# Tracing an antibody interface against a sulfur carrier protein

The target was the molybdopterin synthase sulfur carrier subunit from an Acidiferrobacteraceae bacterium.

Target sequence: MDLKIKLVGRLKEYWNDGSSVEVTEGATVLDVLKQLNIPDEEAGMVAINDESVPRKERGIVKVVPGDSMTILPMVHGG

Starting antibody Fv, with VH and VL each numbered sequentially: VH: EVQLVESGGGLVQPGGSLRLSCAASGFTGEYSQFHWVRQAPGKGLEWVASILTYSGETYYADSVKGRFTISADTSKNTAYLQMNSLRAEDTAVYYCAREELETEIWYWGQGTLVTVSS VL: DIQMTQSPSSLSASVGDRVTITCRASQSIMSDVAWYQQKPGKAPKLLIYSATSLLSGVPSRFSGSRSGTDFTLTISSLQPEDFATYYCQQYYRAPYTFGQGTKVEIK

In silico complex, binder last:
Amino acid sequence: MDLKIKLVGRLKEYWNDGSSVEVTEGATVLDVLKQLNIPDEEAGMVAINDESVPRKERGIVKVVPGDSMTILPMVHGG
Amino acid sequence: EVQLVESGGGLVQPGGSLRLSCAASGFTGEYSQFHWVRQAPGKGLEWVASILTYSGETYYADSVKGRFTISADTSKNTAYLQMNSLRAEDTAVYYCAREELETEIWYWGQGTLVTVSS
Amino acid sequence: DIQMTQSPSSLSASVGDRVTITCRASQSIMSDVAWYQQKPGKAPKLLIYSATSLLSGVPSRFSGSRSGTDFTLTISSLQPEDFATYYCQQYYRAPYTFGQGTKVEIK
């Protein structure tokens, strides 16, 4: 299935193959991060269709056909 | 065609308060931060505070924690800096900057002067 | 906190000279470095972002480079309008720290 991907900022250094990725049906958010070679700790926010997915739910929330995923880098606070 | 306009600077006594505003226009990005950066007379640039427009998360320099509060009104595309318990060392030109996270480009206003003096 | 150690603090050069300004980050910041030019009484002007990316409209005599945590701004042929103070900035992690600045004076 095709998933629309928007990587923000330095995350493009991990994956830079376009605006969509083909993923296995039933893939979780965490599975997608792994496929993109993005360490979970480097993804500061993940949104599906503009709705944030809590970090602790990344291993259980699944993507579906037509989803758009936006991933922002971790903003490391002082 | 993007624009940032700061306002609210002025003269204030030590211990006083001041609220700065930064009105943004022409920005279309969904993912951004507002920043406040200050420059004391004859000195370098010092980051003060940031707010992520999409989450509301805030970050502060240690020198201002507990005294300054950054906020944003996304419906007006405007950021604010509430400055309390002002000290002489807070005297600076305060710049608003807006970082478009998708491009990594920081856009700057022209600054507003804050003078803290008896 | 990440320190950005900028050098030199000032330099004098002639028109046409190659000028090199360096910043060293105290820890890894990937390529999250910007270079700014600032003239007296004006806001900082972005020249370079992402360590090496030249902002549209900035003259091609400006360039940036990265080697690990060492970052360099180069002006290949200094022009009279390049009198300014230059700052590096990391934007990897708050506090978003600036270098101390380099004042470039033309002799």

All structures and outcomes here are a model's predictions, and none was measured in a laboratory.

## 1. VH Y31H

VH Y31H, in CDR-H1, performed on a par with the starting design in silico, so that design remained the incumbent. VH Tyr31 rested against target Met45 and Leu72, and histidine did the same. A smaller, more polar ring apparently covered this hydrophobic patch about as well.

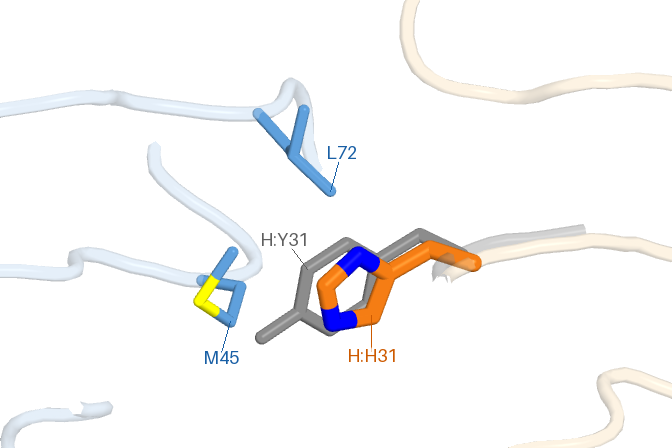
VH Y31H beside target Met45 and Leu72, with the old binder laid onto the new pose, the old side chain gray, the new one orange and target residues blue. Each close-up shows one of several predicted models, with close polar atoms joined by dashes; the text counts only contacts that most of the models share.

## 2. VH E30K/E99L

VH E30K/E99L outperformed the incumbent in silico and replaced it. Neither glutamate had made a lasting contact with the target. In CDR-H1, VH Lys30 now formed a salt bridge with target Asp50, while VH Leu99 in CDR-H3 still had no regular partner. The salt bridge was the visible change, but removing a charge at the base of CDR-H3 could also have settled that loop. This variant could not separate the two effects.

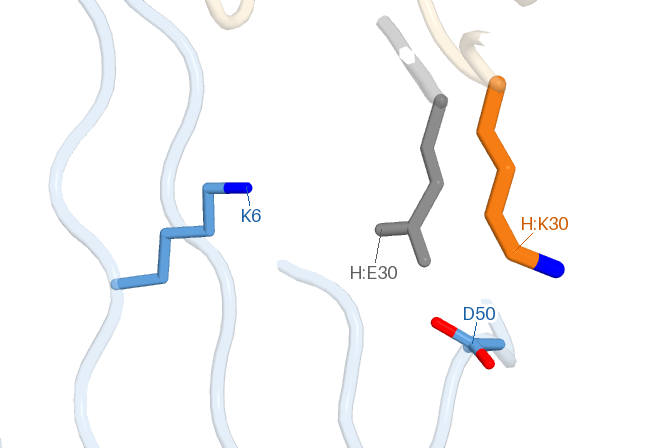
VH E30K with target Lys6 and Asp50.

## 3. VH L52Q and VL S31A

Combining VH L52Q with VL S31A gave a variant that underperformed in silico and was dropped. In CDR-H2, VH Gln52 lay against target Val75 as leucine had, but offered a polar amide to a nonpolar side chain. In CDR-L1, VL Ala31 kept the backbone hydrogen bond to target Glu13 and lost the one made by the serine hydroxyl. Either change could account for the decline.

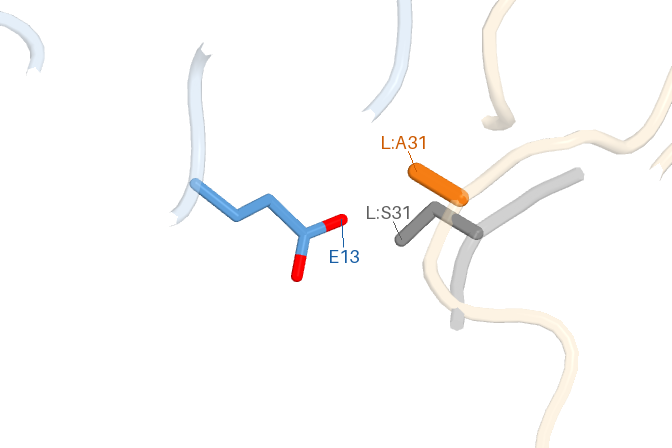
VL S31A next to target Glu13.

## 4. VH Y54F and VL A94L

With VH Y54F and VL A94L, the design outperformed the incumbent in silico, and both mutations were carried forward. VH Phe54 in CDR-H2 kept the tyrosine's contact with target Met45 but not with Leu72. In CDR-L3, VL Ala94 had made backbone hydrogen bonds with target His76 and Gly78, whereas leucine bonded to the backbone of Val75 and nestled against that residue.

The neighbors shifted too. VH Tyr59 moved from target Val75 and Gly77 to His76, and VL Arg93 gained a salt bridge with target Glu42 while approaching the like-charged Arg10. The gain may have come from this reseating of the target's tail, though neither mutation was tested alone.

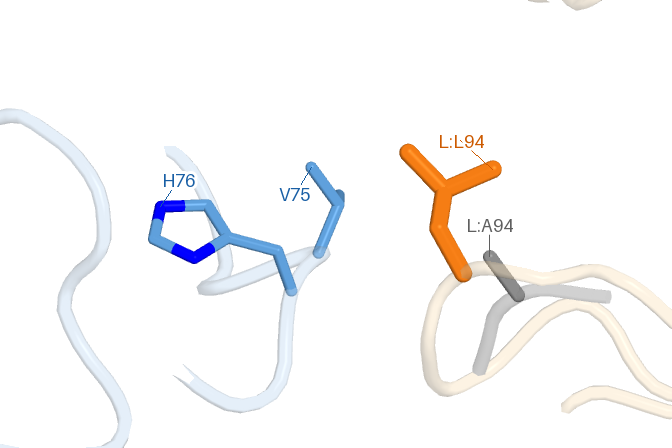
VL A94L with target Val75 and His76.

## 5. VH F34M/F54Y

VH F34M/F54Y underperformed in silico, leaving the incumbent in place. VH position 34, in CDR-H1, had no consistent target contact with either side chain. Restoring VH Tyr54 added target Leu72 to its Met45 contact, but among the shifts elsewhere, VL Tyr92 lost a hydrogen bond to target Glu42. Methionine may have altered the support beneath CDR-H1, so the tyrosine could not be blamed on this evidence.

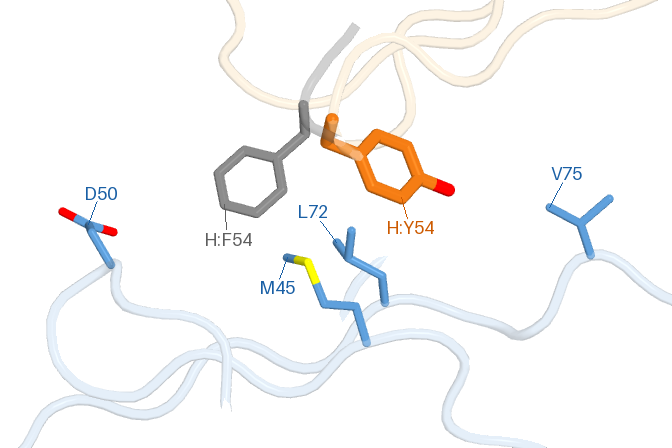
VH F54Y with target Met45, Asp50, Leu72 and Val75.

## 6. VH L52I/E104D and VL D32F/R93K

The variant bearing VH L52I/E104D and VL D32F/R93K underperformed badly in silico and was discarded. It could not be placed reliably on the target, so only the old contacts offered clues. VH Leu52 had touched target Val75, VH Glu104 had lain against target Gly9, and VL Asp32 had formed a salt bridge with target Arg10. VL Arg93 had paired with target Glu42, hydrogen-bonded to the Met74 backbone and stretched along Met74 to His76.

Phenylalanine cannot replace aspartate's charge, and lysine lacks arginine's broad hydrogen-bonding group. Both were plausible causes, but neither was isolated.

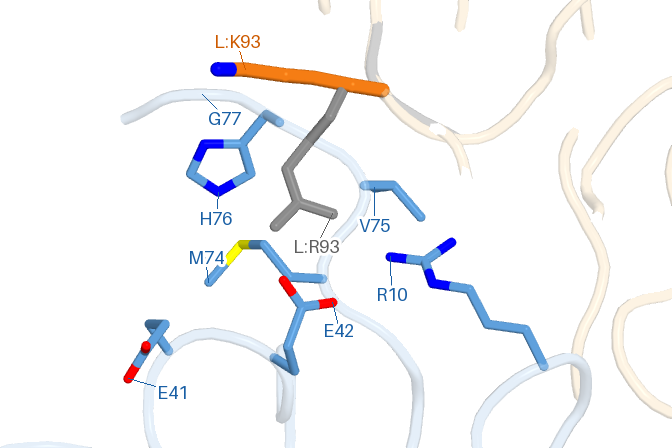
VL R93K, with the variant laid onto the earlier design's pose, near target Arg10, Glu42 and Met74 to Gly77.

## 7. VL R93E

On its own, VL R93E underperformed by a wide margin in silico and was rejected. No dependable arrangement of the complex emerged. The mutation put a negative charge where arginine had paired with target Glu42, probably turning attraction into repulsion and disturbing the contacts along the tail. Any relief from removing a positive charge near target Arg10 evidently did not compensate.

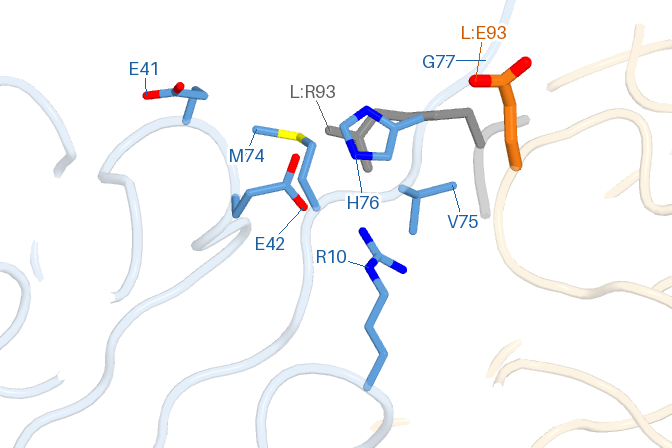
VL R93E with target Arg10, Glu41, Glu42 and Met74 to Gly77.

## 8. VL Y92E/R93S

VL Y92E/R93S heavily underperformed the incumbent in silico and was not kept. Its position on the target was uncertain. VL Tyr92 had leaned on target Arg10, bonded to it through the backbone and also hydrogen-bonded to target Glu42. The mutations removed both side chains that engaged Glu42 and added an acid nearby, which probably undermined this part of CDR-L3.

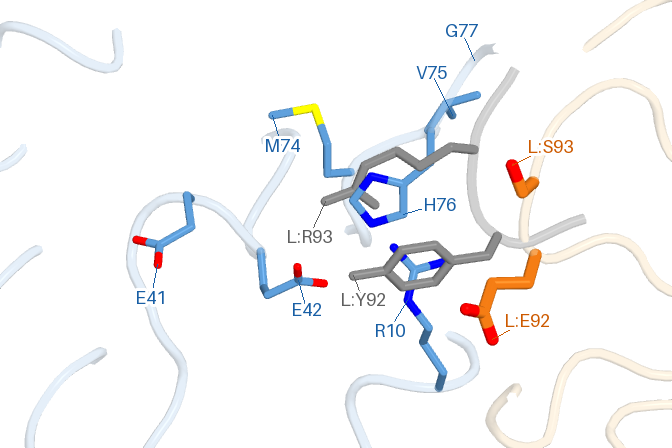
VL Y92E/R93S near target Arg10, Glu42 and Met74 to Gly77.

## 9. VH Y31G/L101S and VL S31Y/L94F

Together, VH Y31G/L101S and VL S31Y/L94F underperformed severely in silico, and the incumbent stood. The model gave no trustworthy complex. Previously, VH Tyr31 had covered target Thr70 and Leu72, and VH Leu101 had grazed target Val8 and Gly9. VL Ser31 had lightly touched target Glu13, while VL Leu94 had engaged target Val75. Stripping nonpolar surface from VH while adding bulky rings to VL could have created both gaps and crowding.

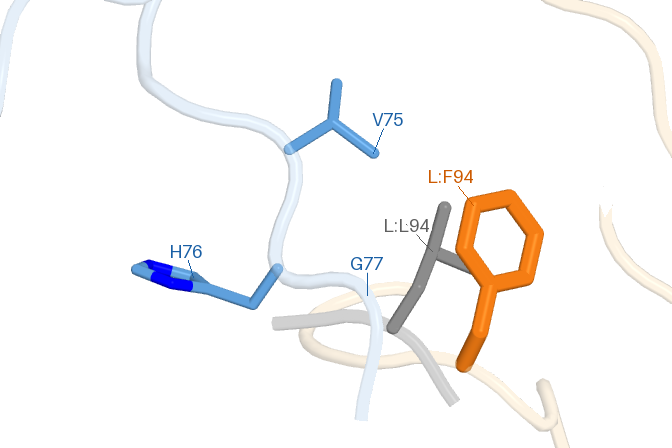
VL L94F beside target Val75, His76 and Gly77.

## 10. VH F54Y/L101F and VL V33L/L55E

VH F54Y/L101F with VL V33L/L55E underperformed in silico and was set aside. In CDR-H3, VH Phe101 traded leucine's faint contacts with target Val8 and Gly9 for packing against Leu72, Pro73 and Val75. VH Tyr54 stayed on target Met45, and neither VL position engaged the target consistently before or after. Elsewhere, VL Tyr92 lost its hydrogen bond to target Glu42. Extra hydrophobic contact at one site thus did not ensure a better design, although the responsible mutation remained unclear.

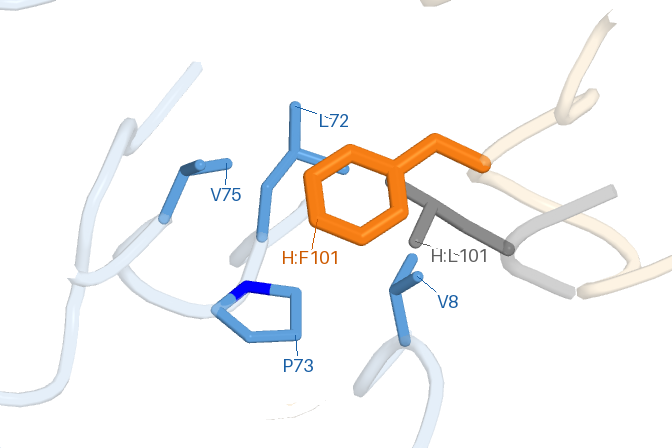
VH L101F with target Val8, Leu72, Pro73 and Val75.

## 11. VL S31P

The single mutation VL S31P underperformed sharply in silico and was dropped. Serine had only brushed target Glu13 in the incumbent, whereas proline pressed against target Arg10 and Glu13. The bond from VL Tyr92 to target Glu42 disappeared again. Proline restricts the backbone and has no amide hydrogen to donate, so it may have distorted CDR-L1 or ruled out the hydrogen bonding to Glu13 seen earlier.

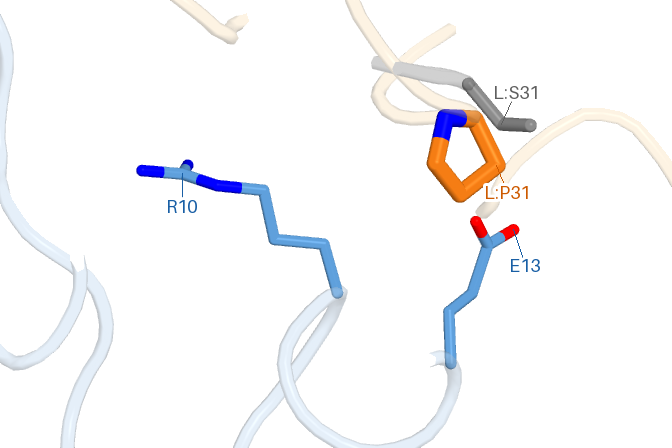
VL S31P with target Arg10 and Glu13.

## 12. VH Q33M/L99E and VL V33L/L94A

Carrying VH Q33M/L99E and VL V33L/L94A, this variant greatly underperformed in silico and was rejected. VH Met33 skimmed target Val75 as glutamine had, and VH position 99 and VL position 33 still lacked regular target partners. VL Ala94 kept the backbone hydrogen bond with target Val75 but lost leucine's packing there.

Such modest contact changes did not explain so large a drop. Returning a charge to VH position 99 may have mattered indirectly, which would agree with variant 2.

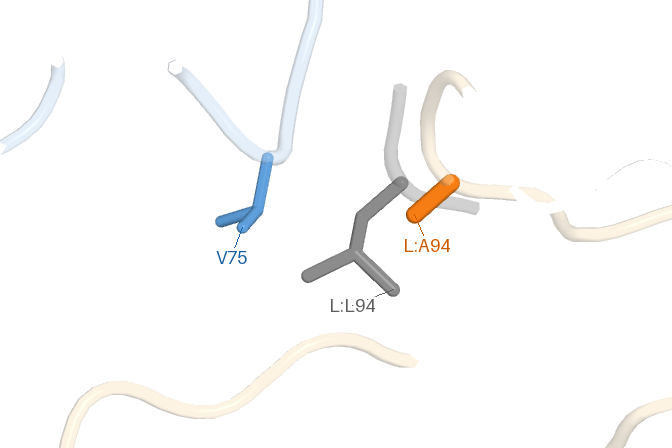
VL L94A next to target Val75.

## 13. VL Y91W/Y96D

VL Y91W/Y96D roughly matched the incumbent in silico and was not adopted. VL Trp91, like the tyrosine before it, only grazed target Arg10, and VL Asp96 gave up a marginal contact with target Val75. Elsewhere, VH Glu104 gained a hydrogen bond to the target's Arg10 backbone, while VL Arg93 lost its packing against target Val75. These two CDR-L3 positions may have tolerated change because they contributed little in this incumbent.

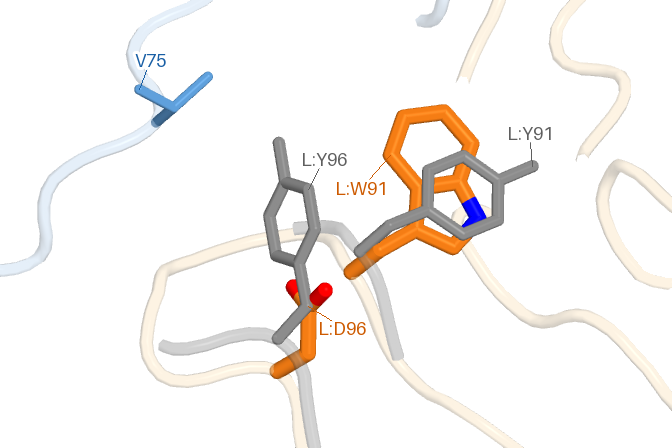
VL Y91W/Y96D with target Val75.

## 14. VH K30E/Q33E/F54Y and VL L94S

VH K30E/Q33E/F54Y plus VL L94S outperformed the incumbent in silico and took its place. VL Ser94 preserved the packing and backbone hydrogen bond with target Val75 and added a backbone bond with Gly77. VH Tyr54 reached target Leu72 as well as Met45, and VH Tyr59 and VL Tyr96 both closed in on target Val75. VH Glu33, like glutamine, scarcely reached that valine.

VH Glu30 replaced the salt bridge to target Asp50 with a close pairing of like charges, so that bridge was evidently dispensable. A small residue at VL position 94 may have let the tail settle more snugly, but the gain belonged to the whole set.

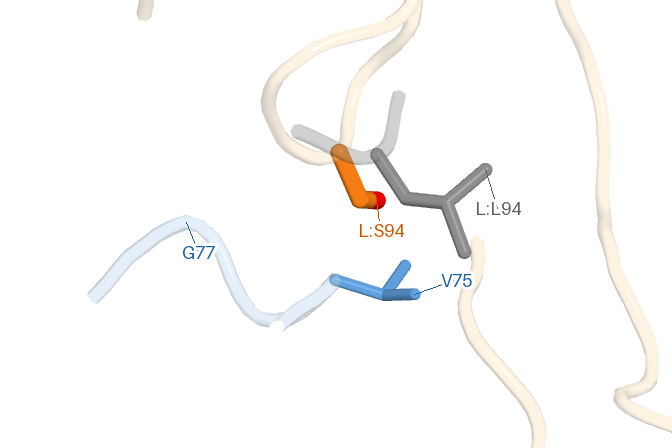
VL L94S with target Val75 and Gly77.

## 15. VL Y92W/Y96A

VL Y92W/Y96A underperformed drastically in silico and was discarded. The model could not settle on a placement. VL Tyr92 had linked target Arg10 and Glu42, and VL Tyr96 now lay against target Val75. Tryptophan is bulkier than tyrosine and lacks its hydroxyl, while alanine removes the ring altogether. The tolerance of VL Asp96 in variant 13 pointed toward position 92 as the cause, although Tyr96 had since become more involved.

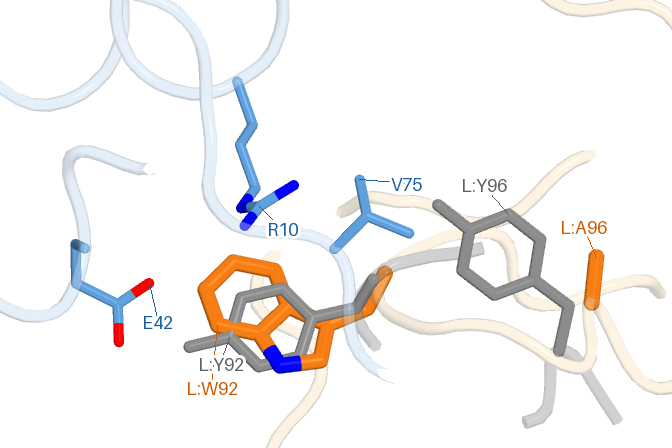
VL Y92W/Y96A with target Arg10, Glu42 and Val75.

## 16. VH E33Q

The reversion VH E33Q outperformed the incumbent in silico and was kept. This CDR-H1 position made only glancing contact with target Val75 before and after, but VL Ser94 gained side-chain hydrogen bonds to the target backbone at Val75 and Gly77. A neutral amide was probably easier to accommodate beside the nonpolar valine than a carboxylate. This suggested that variant 14 had advanced despite VH Q33E.

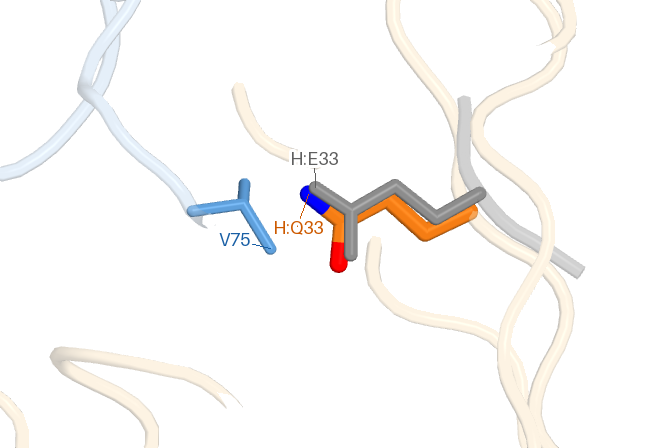
VH E33Q beside target Val75.

## The resulting design and the target's preferences

Variant 16 was the best design overall, far outperforming the start in silico.

Its sequence: VH: EVQLVESGGGLVQPGGSLRLSCAASGFTGEYSQFHWVRQAPGKGLEWVASILTYSGETYYADSVKGRFTISADTSKNTAYLQMNSLRAEDTAVYYCARLELETEIWYWGQGTLVTVSS VL: DIQMTQSPSSLSASVGDRVTITCRASQSIMSDVAWYQQKPGKAPKLLIYSATSLLSGVPSRFSGSRSGTDFTLTISSLQPEDFATYYCQQYYRSPYTFGQGTKVEIK

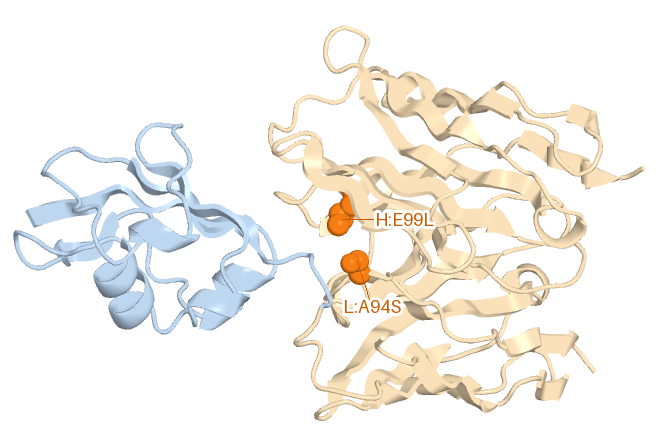
The whole final complex, with the target pale blue, the binder pale orange and side chains that differ from the start shown as orange spheres.

After the reversions, only VH E99L and VL A94S distinguished it from the start. That pair therefore carried the predicted improvement, although neither mutation was tested alone.

Along the target's tail, from Met74 to Gly77, the predictions favored backbone hydrogen bonding surrounded by nonpolar packing. Small, polar VL Ser94 supplied hydrogen bonds, while VH Leu52, VH Tyr59 and VL Tyr96 gathered around target Val75. VL Arg93 followed the tail and paired with target Glu42, and VL Tyr92 offered a ring to target Arg10 and a hydroxyl to Glu42.

Around this center, the favored design matched charges: VL Asp32 with target Arg10, framework VL Arg66 with target Glu13, and VH Glu102 with target Lys6. VL Ser31 also hydrogen-bonded to Glu13, and VL Met30 lay along the same target helix. Rings at VH positions 31 and 54 covered the area around target Leu72, and VH Leu101 met target Val8 and Pro73. Neutral glutamine was preferred to glutamate at VH position 33, and leucine probably to glutamate at VH position 99, despite little or no direct contact.

The predictions argued most directly against an acid at VL position 93 and proline at VL position 31. Both variants that replaced VL Tyr92 also fared very poorly, though each carried a second mutation. Overall, they favored preserving the polar network of CDR-L3 over adding bulk to gain contact.